Side-chain swaps in a minibinder against Ferredoxin 1

The target was Ferredoxin 1: MTFVVTDNCIKCKYTDCVEVCPVDCFYEGPNFLVIHPDECIDCALCEPECPAQAIFSEDEVPEDQQEFIELNADLAEVWPNITEKKDALADAEEWDGVKDKLQYLER

The starting binder had this sequence: SPKEDAKMKKFLIMPENLATFKTHMKAVVKDPELRKKIQENKRKNRGSFVKLMEFVAKHFPMFRDLHEKFLRYAAQ

This is the structural model for those sequences.
Amino acid sequence: MTFVVTDNCIKCKYTDCVEVCPVDCFYEGPNFLVIHPDECIDCALCEPECPAQAIFSEDEVPEDQQEFIELNADLAEVWPNITEKKDALADAEEWDGVKDKLQYLER
Amino acid sequence: SPKEDAKMKKFLIMPENLATFKTHMKAVVKDPELRKKIQENKRKNRGSFVKLMEFVAKHFPMFRDLHEKFLRYAAQ
């Protein structure tokens, strides 16, 4: 099992989750975060720390967001590792709660 | 158990304990064979955090002091 960063993180990128990860398994793109499924140790520390409530255990990912499971795995292989919390994106509060943001994902 | 897992989470979010746990875990997961052992334990225990700490303390001596500190914390 692993944890998965899902849709609401896109354009928000709060990064609170990164601060509590004991194995630094988060990887970052321009407007999104992903978890490396093989590096994750299932500690669940990150889930309650996400202000956007975008992080789920793999078996709890909403039915309409299942594509994020593979997306996390794929992007974690190519994106740089992030080990420290950063400022959220400038417009994070504006985008928080907006649906269907995958079309805005920057690779 | 859920109560024990919650107590372990409270213990580990304390900055000193989290820093120690992160340092030791990073050292272990650098070795691909040790990383595999952690992943195998993860599957068996279905994400129990207390069981993860028991496993690493048993197999990696560097975790012993942190685990003993947790046991003292949990006993209060």

Binding was never measured, and every structure and outcome described here is a computed prediction.

The first mutant combined binder swaps M25Q, K26S, G47S and F49W. M25 had grazed target P22, V23 and I41, K26 had formed a salt bridge with target D24, G47 had no steady partner, and F49 had rested on target L45. The prediction was that, should these swaps be adopted, the target would be held more weakly. No reliable bound structure emerged, leaving the cause unclear, and the start remained the running best.

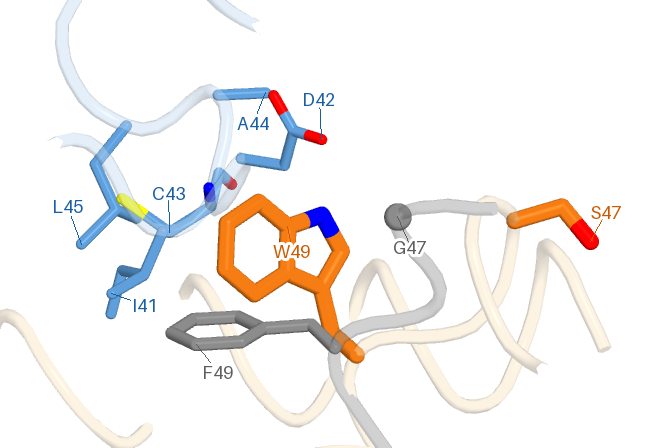
F49W and G47S overlaid on the earlier pose near target I41 to L45, with old side chains gray, new ones orange and target residues blue. Dashes in these pictures mark polar contacts in a single prediction; the text counts only contacts that most of the models share.

The next mutant carried K22N, K26R, I38P and K42Y. Binder K22 and K26 had both paired with target D24, I38 had brushed target I41, and K42 had touched target M1, I41 and D42. This binder was predicted to underperform the running best. Its placement was uncertain. Proline may have disrupted helix 3, but no swap was tested alone.

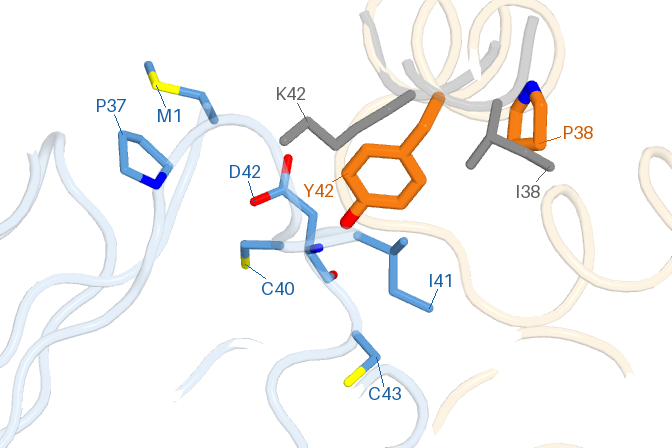
K42Y and I38P overlaid on the earlier pose near target M1, I41 and D42.

S1D changed the binder's first residue, which had no lasting target contact. Predicted affinity was essentially unchanged, and the swap was not kept. The aspartate also stayed free of the target, and the contact shifts elsewhere apparently had little net effect.

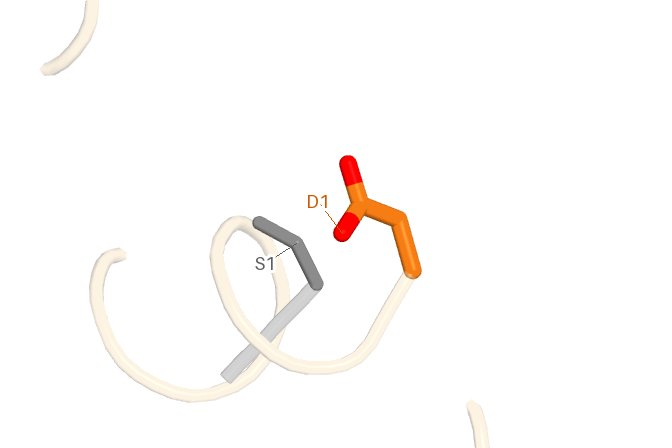
S1D, with no target residue close enough to draw.

K42E reversed a charge in helix 3, where the lysine had lain against target I41 and D42 and hydrogen-bonded to the backbone of target M1. With this swap, the target was expected to be held far more tightly. The glutamate met target I41 and C43, while binder R43 settled against target D42. Lysine might seem the natural partner for an acidic target, but it probably fitted this spot poorly, and its removal may have let its neighbors engage. This mutant became the running best.

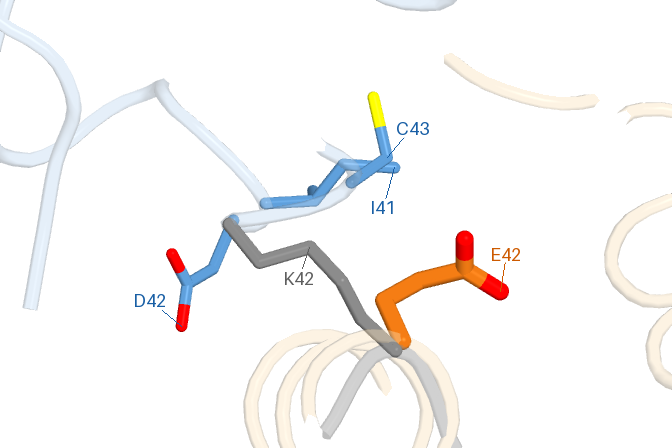
K42E beside target I41, D42 and C43, with the old binder overlaid on the new pose.

R46K replaced a loop arginine that had touched target F3 and A44, paired with target D42 and hydrogen-bonded to target S57. The mutant was predicted to underperform the running best and was dropped. Lysine made no steady contact, and binder R43 left target D42. Charge alone apparently could not replace arginine's broad, hydrogen-bonding tip in this setting.

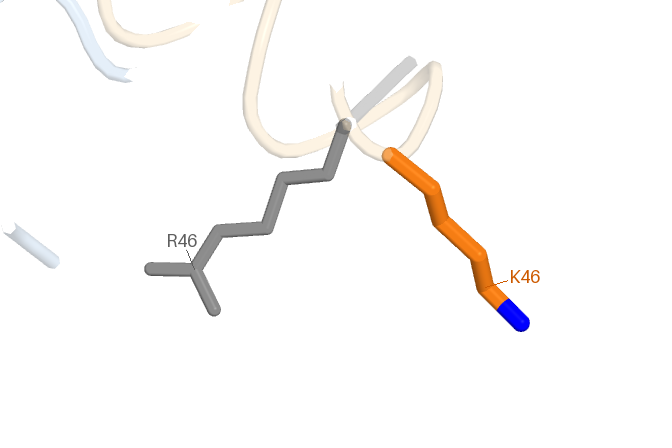
R46K, with the old binder overlaid on the new pose and no target residue close enough to draw.

Another mutant joined A6R, E42Q, R46K and D65E. Binder A6 and D65 had no steady partners, E42 had met target I41 and C43, and R46 had held the contacts just described. Computed affinity was reduced, so the running best stood. Q42 only skimmed the target, and the other new residues did not engage it. R46K, already unfavorable alone, could have accounted for the decline.

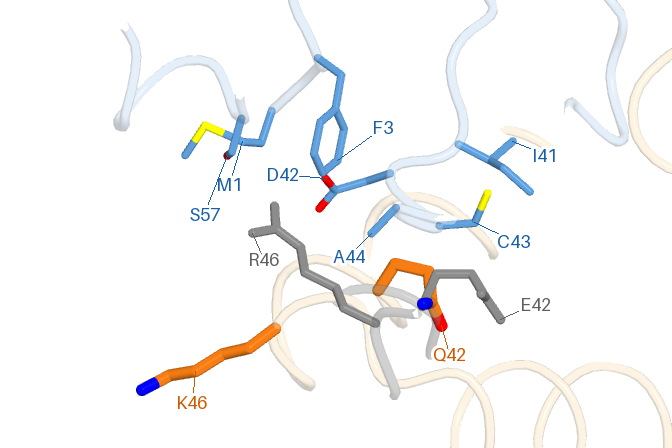
E42Q and R46K near target F3, I41 to A44 and S57.

K9N, K22Y, E42K and F49I came together. Binder K9 and K22 had formed salt bridges with target E49 and D24 respectively, E42 had touched target I41 and C43, and F49 had covered target V20 and L45. Were these swaps adopted, the modelled hold on the target would be far weaker. The mutant could not be placed reliably and was set aside. Undoing K42E probably contributed, as may the removal of both bridging lysines.

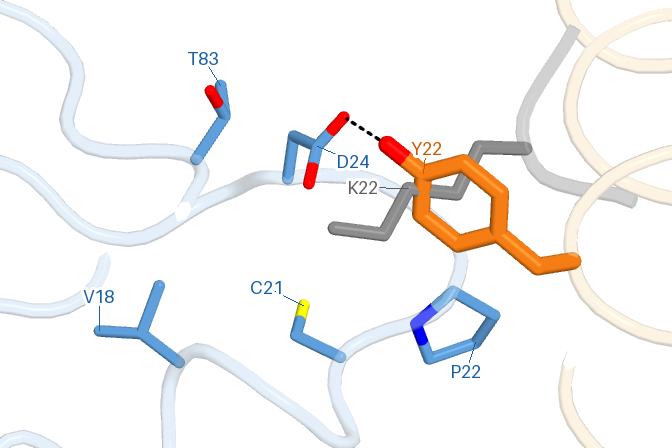
K22Y near target V18, C21, P22, D24 and T83.

K9H altered only the helix 1 lysine that had paired with target E49. This binder was predicted to outbind the running best by a wide margin, and took its place. Histidine hydrogen-bonded to target E49 and also leaned on target P48. Its ring likely suited the site by covering the nonpolar proline while keeping a polar link to the glutamate.

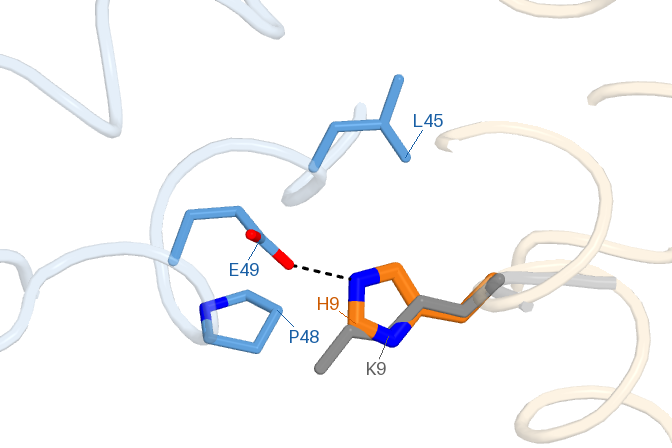
K9H beside target L45, P48 and E49, with the old binder overlaid on the new pose.

G47S added a small side chain to a loop position that had grazed target A44. Modelled affinity stayed about the same, and the running best kept its glycine. Serine made the same glancing contact and appeared to add nothing.

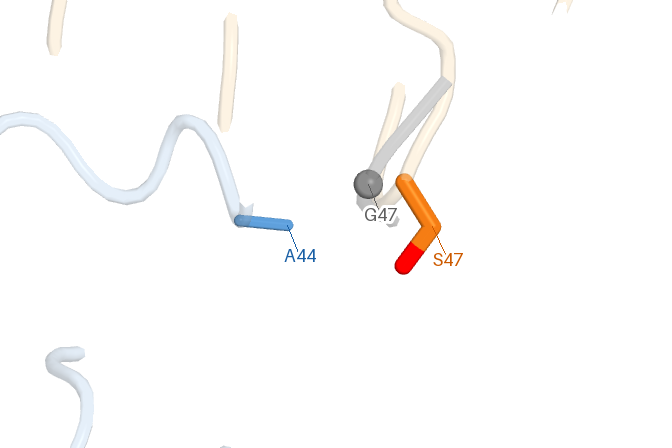
G47S beside target A44.

The next mutant bore L12G, L18M, R46H and F49M. Binder L12 had touched target L45, L18 had touched target V20, R46 had by now paired with target D59, and F49 had covered target A44 and L45. With these swaps, the target was expected to be held far more weakly, so none was kept. The binder shifted. Both methionines retained nonpolar contacts and H46 met target C43 and A44, but G12 had no partner and binder H9 lost target P48 and E49. Glycine may have cost helix 1 both packing and stability, though its effect was not isolated.

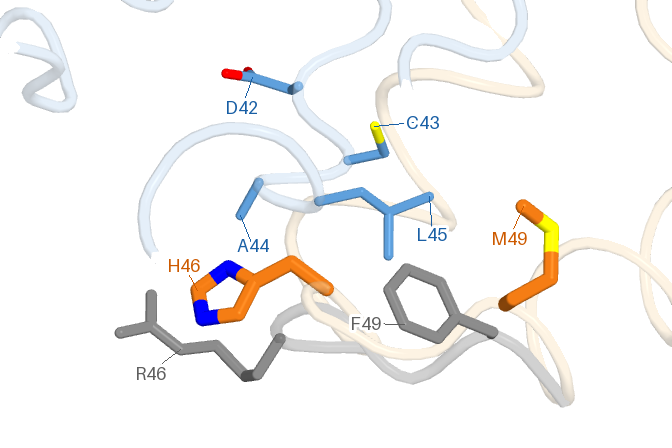
R46H and F49M near target D42 to L45, with the old binder overlaid on the new pose.

H9K, I13W, V29M and E42W followed. Binder H9 had engaged target P48 and E49, I13 target E49, V29 target V23, and E42 target I41 and D42. The mutant was predicted to fall far short of the running best and was discarded. It had no dependable binding position. Reversing K9H was a likely cause, and the bulky tryptophans may have added crowding.

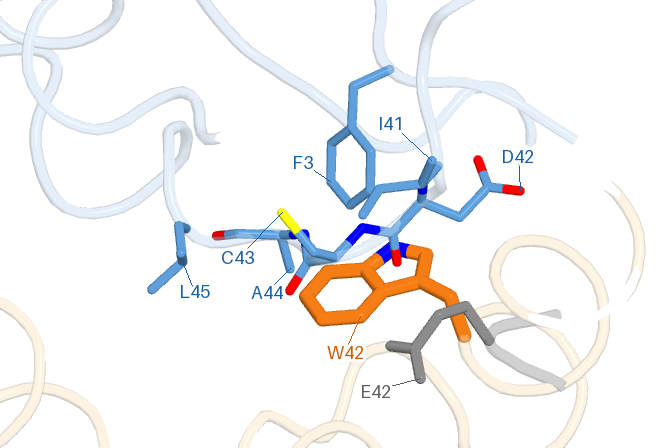
E42W overlaid on the earlier pose near target F3 and I41 to L45.

Another mutant combined H9Y, R46K, G47S and F49L. Binder H9 had engaged target P48 and E49, R46 had paired with target D59, G47 had brushed target A44, and F49 had covered target A44 and L45. Predicted affinity improved, and all four swaps entered the running best. Tyrosine preserved histidine's contacts, S47 hydrogen-bonded to the backbone of target D42, L49 kept target L45, and K46 lacked a steady partner. No swap could take sole credit. Losing the arginine may have cost less here because it had already given up its earlier network.

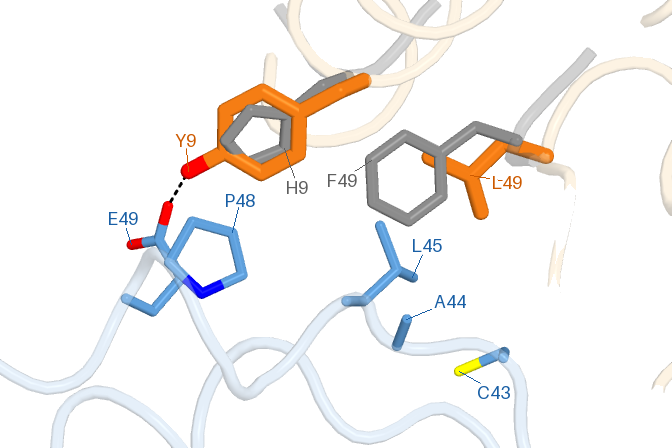
H9Y and F49L near target C43 to L45, P48 and E49.

K26M replaced the helix 2 lysine that had formed a salt bridge with target D24. Should it be adopted, the prediction ran, the target would be held far more weakly. Methionine lay against target V23 instead, and binder R43 lost its bridge to target D42. Nonpolar contact apparently could not repay the lost charge pairing, so K26 stayed.

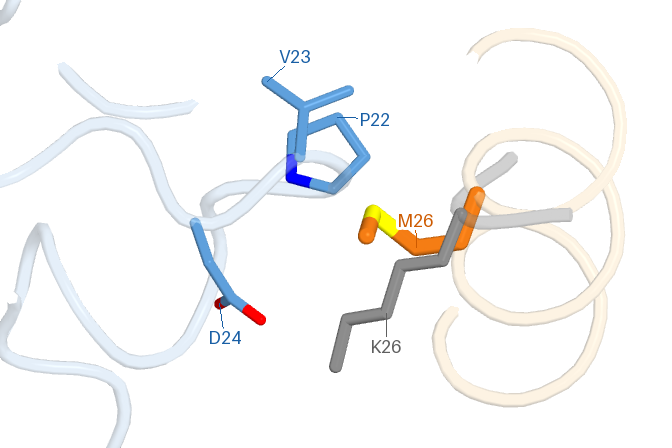
K26M beside target P22, V23 and D24.

Y9H, M25I and E42Q were made together. Binder Y9 had engaged target P48 and E49, M25 target P22 and I41, and E42 target I41 and D42. This binder was predicted to outbind the running best, and replaced it. H9 nestled against target L45, P48 and E49, hydrogen-bonding to that glutamate and the leucine's backbone. I25 kept methionine's partners, and Q42 bonded to the backbone of target D42. The backbone bonds may have helped, though the swaps were not separated. Binder position 42 evidently did not require a negative charge.

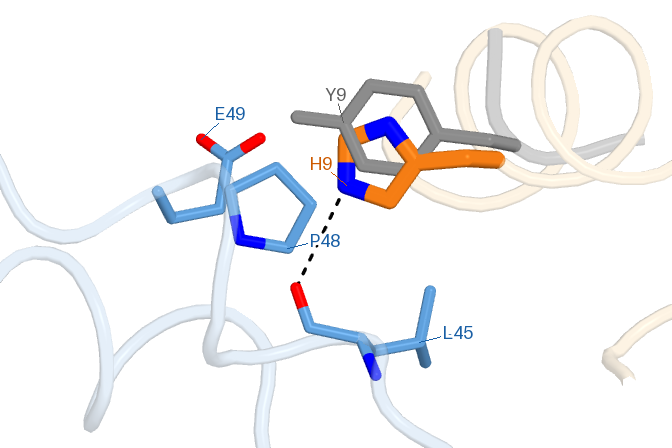
Y9H beside target L45, P48 and E49.

R35Y, S47N and L49W formed the next mutant. Binder R35 had engaged target E39, S47 target F3 and D42, and L49 target C43 and L45. Computed affinity was sharply reduced, and the running best stood. All three new residues made contacts, with W49 reaching target A44, L45 and P48, but binder H9 lost its hold on target L45 and its packing against target E49. The tryptophan may have crowded the histidine's site.

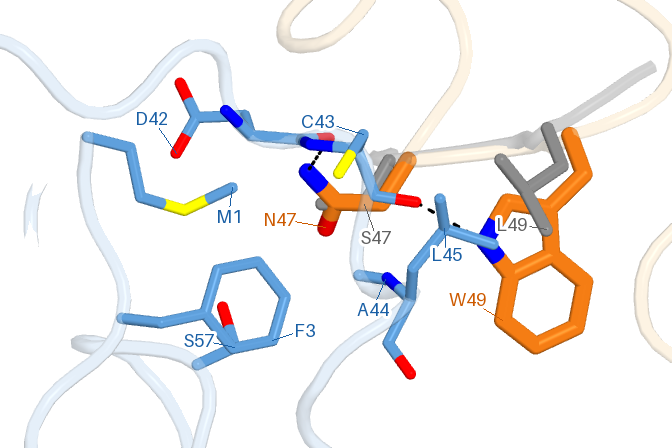
S47N and L49W near target F3 and D42 to L45.

R35K changed the helix 3 arginine that had rested on target E39 and bonded to its backbone. With this swap, the target was expected to be held about equally tightly, so R35 stayed. Lysine bonded to the backbone of target D38 and touched target I41, apparently an even trade.

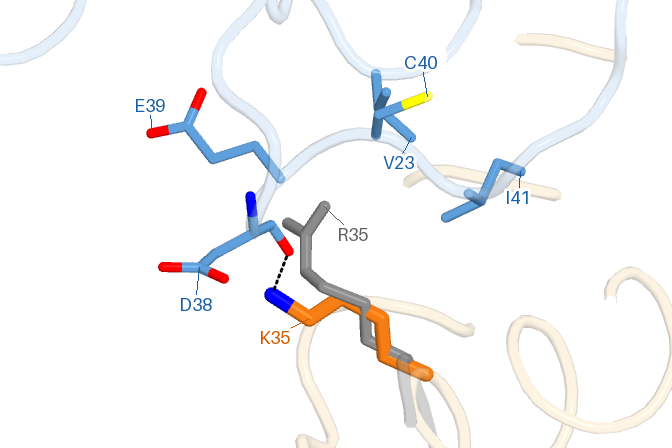
R35K near target V23 and D38 to I41.

The best design overall carried K9H, M25I, K42Q, R46K, G47S and F49L relative to the start, and was predicted to bind far more tightly, with a confidently modelled interface. Its sequence was: SPKEDAKMHKFLIMPENLATFKTHIKAVVKDPELRKKIQENQRKNKSSLVKLMEFVAKHFPMFRDLHEKFLRYAAQ

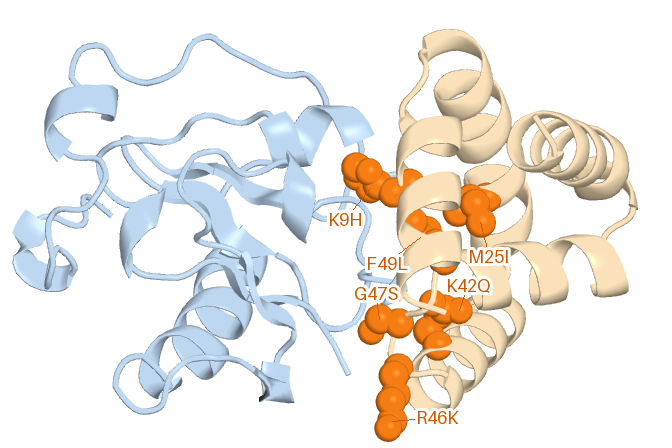
The whole final complex, with the target pale blue, the binder pale orange and side chains that differ from the start as orange spheres.

The predictions favored a hydrogen-bonding ring, histidine or tyrosine, at binder position 9 against target P48 and E49. They also favored lysine at binder position 26 opposite target D24, and glutamate or glutamine at binder position 42 beside target D42. Nonpolar binder residues L12, L18, F21, I25, V29, I38, L49 and L52 covered target V20, P22, V23, I41, C43 and L45, while binder position 35 accepted arginine or lysine. The clearest things to avoid in the binder were lysine at position 9 or 42, despite the target's acidity, and loss of the salt bridge at 26. On the weaker evidence of combined swaps, the predictions also disfavored glycine at 12, proline at 38 and tryptophan at 49.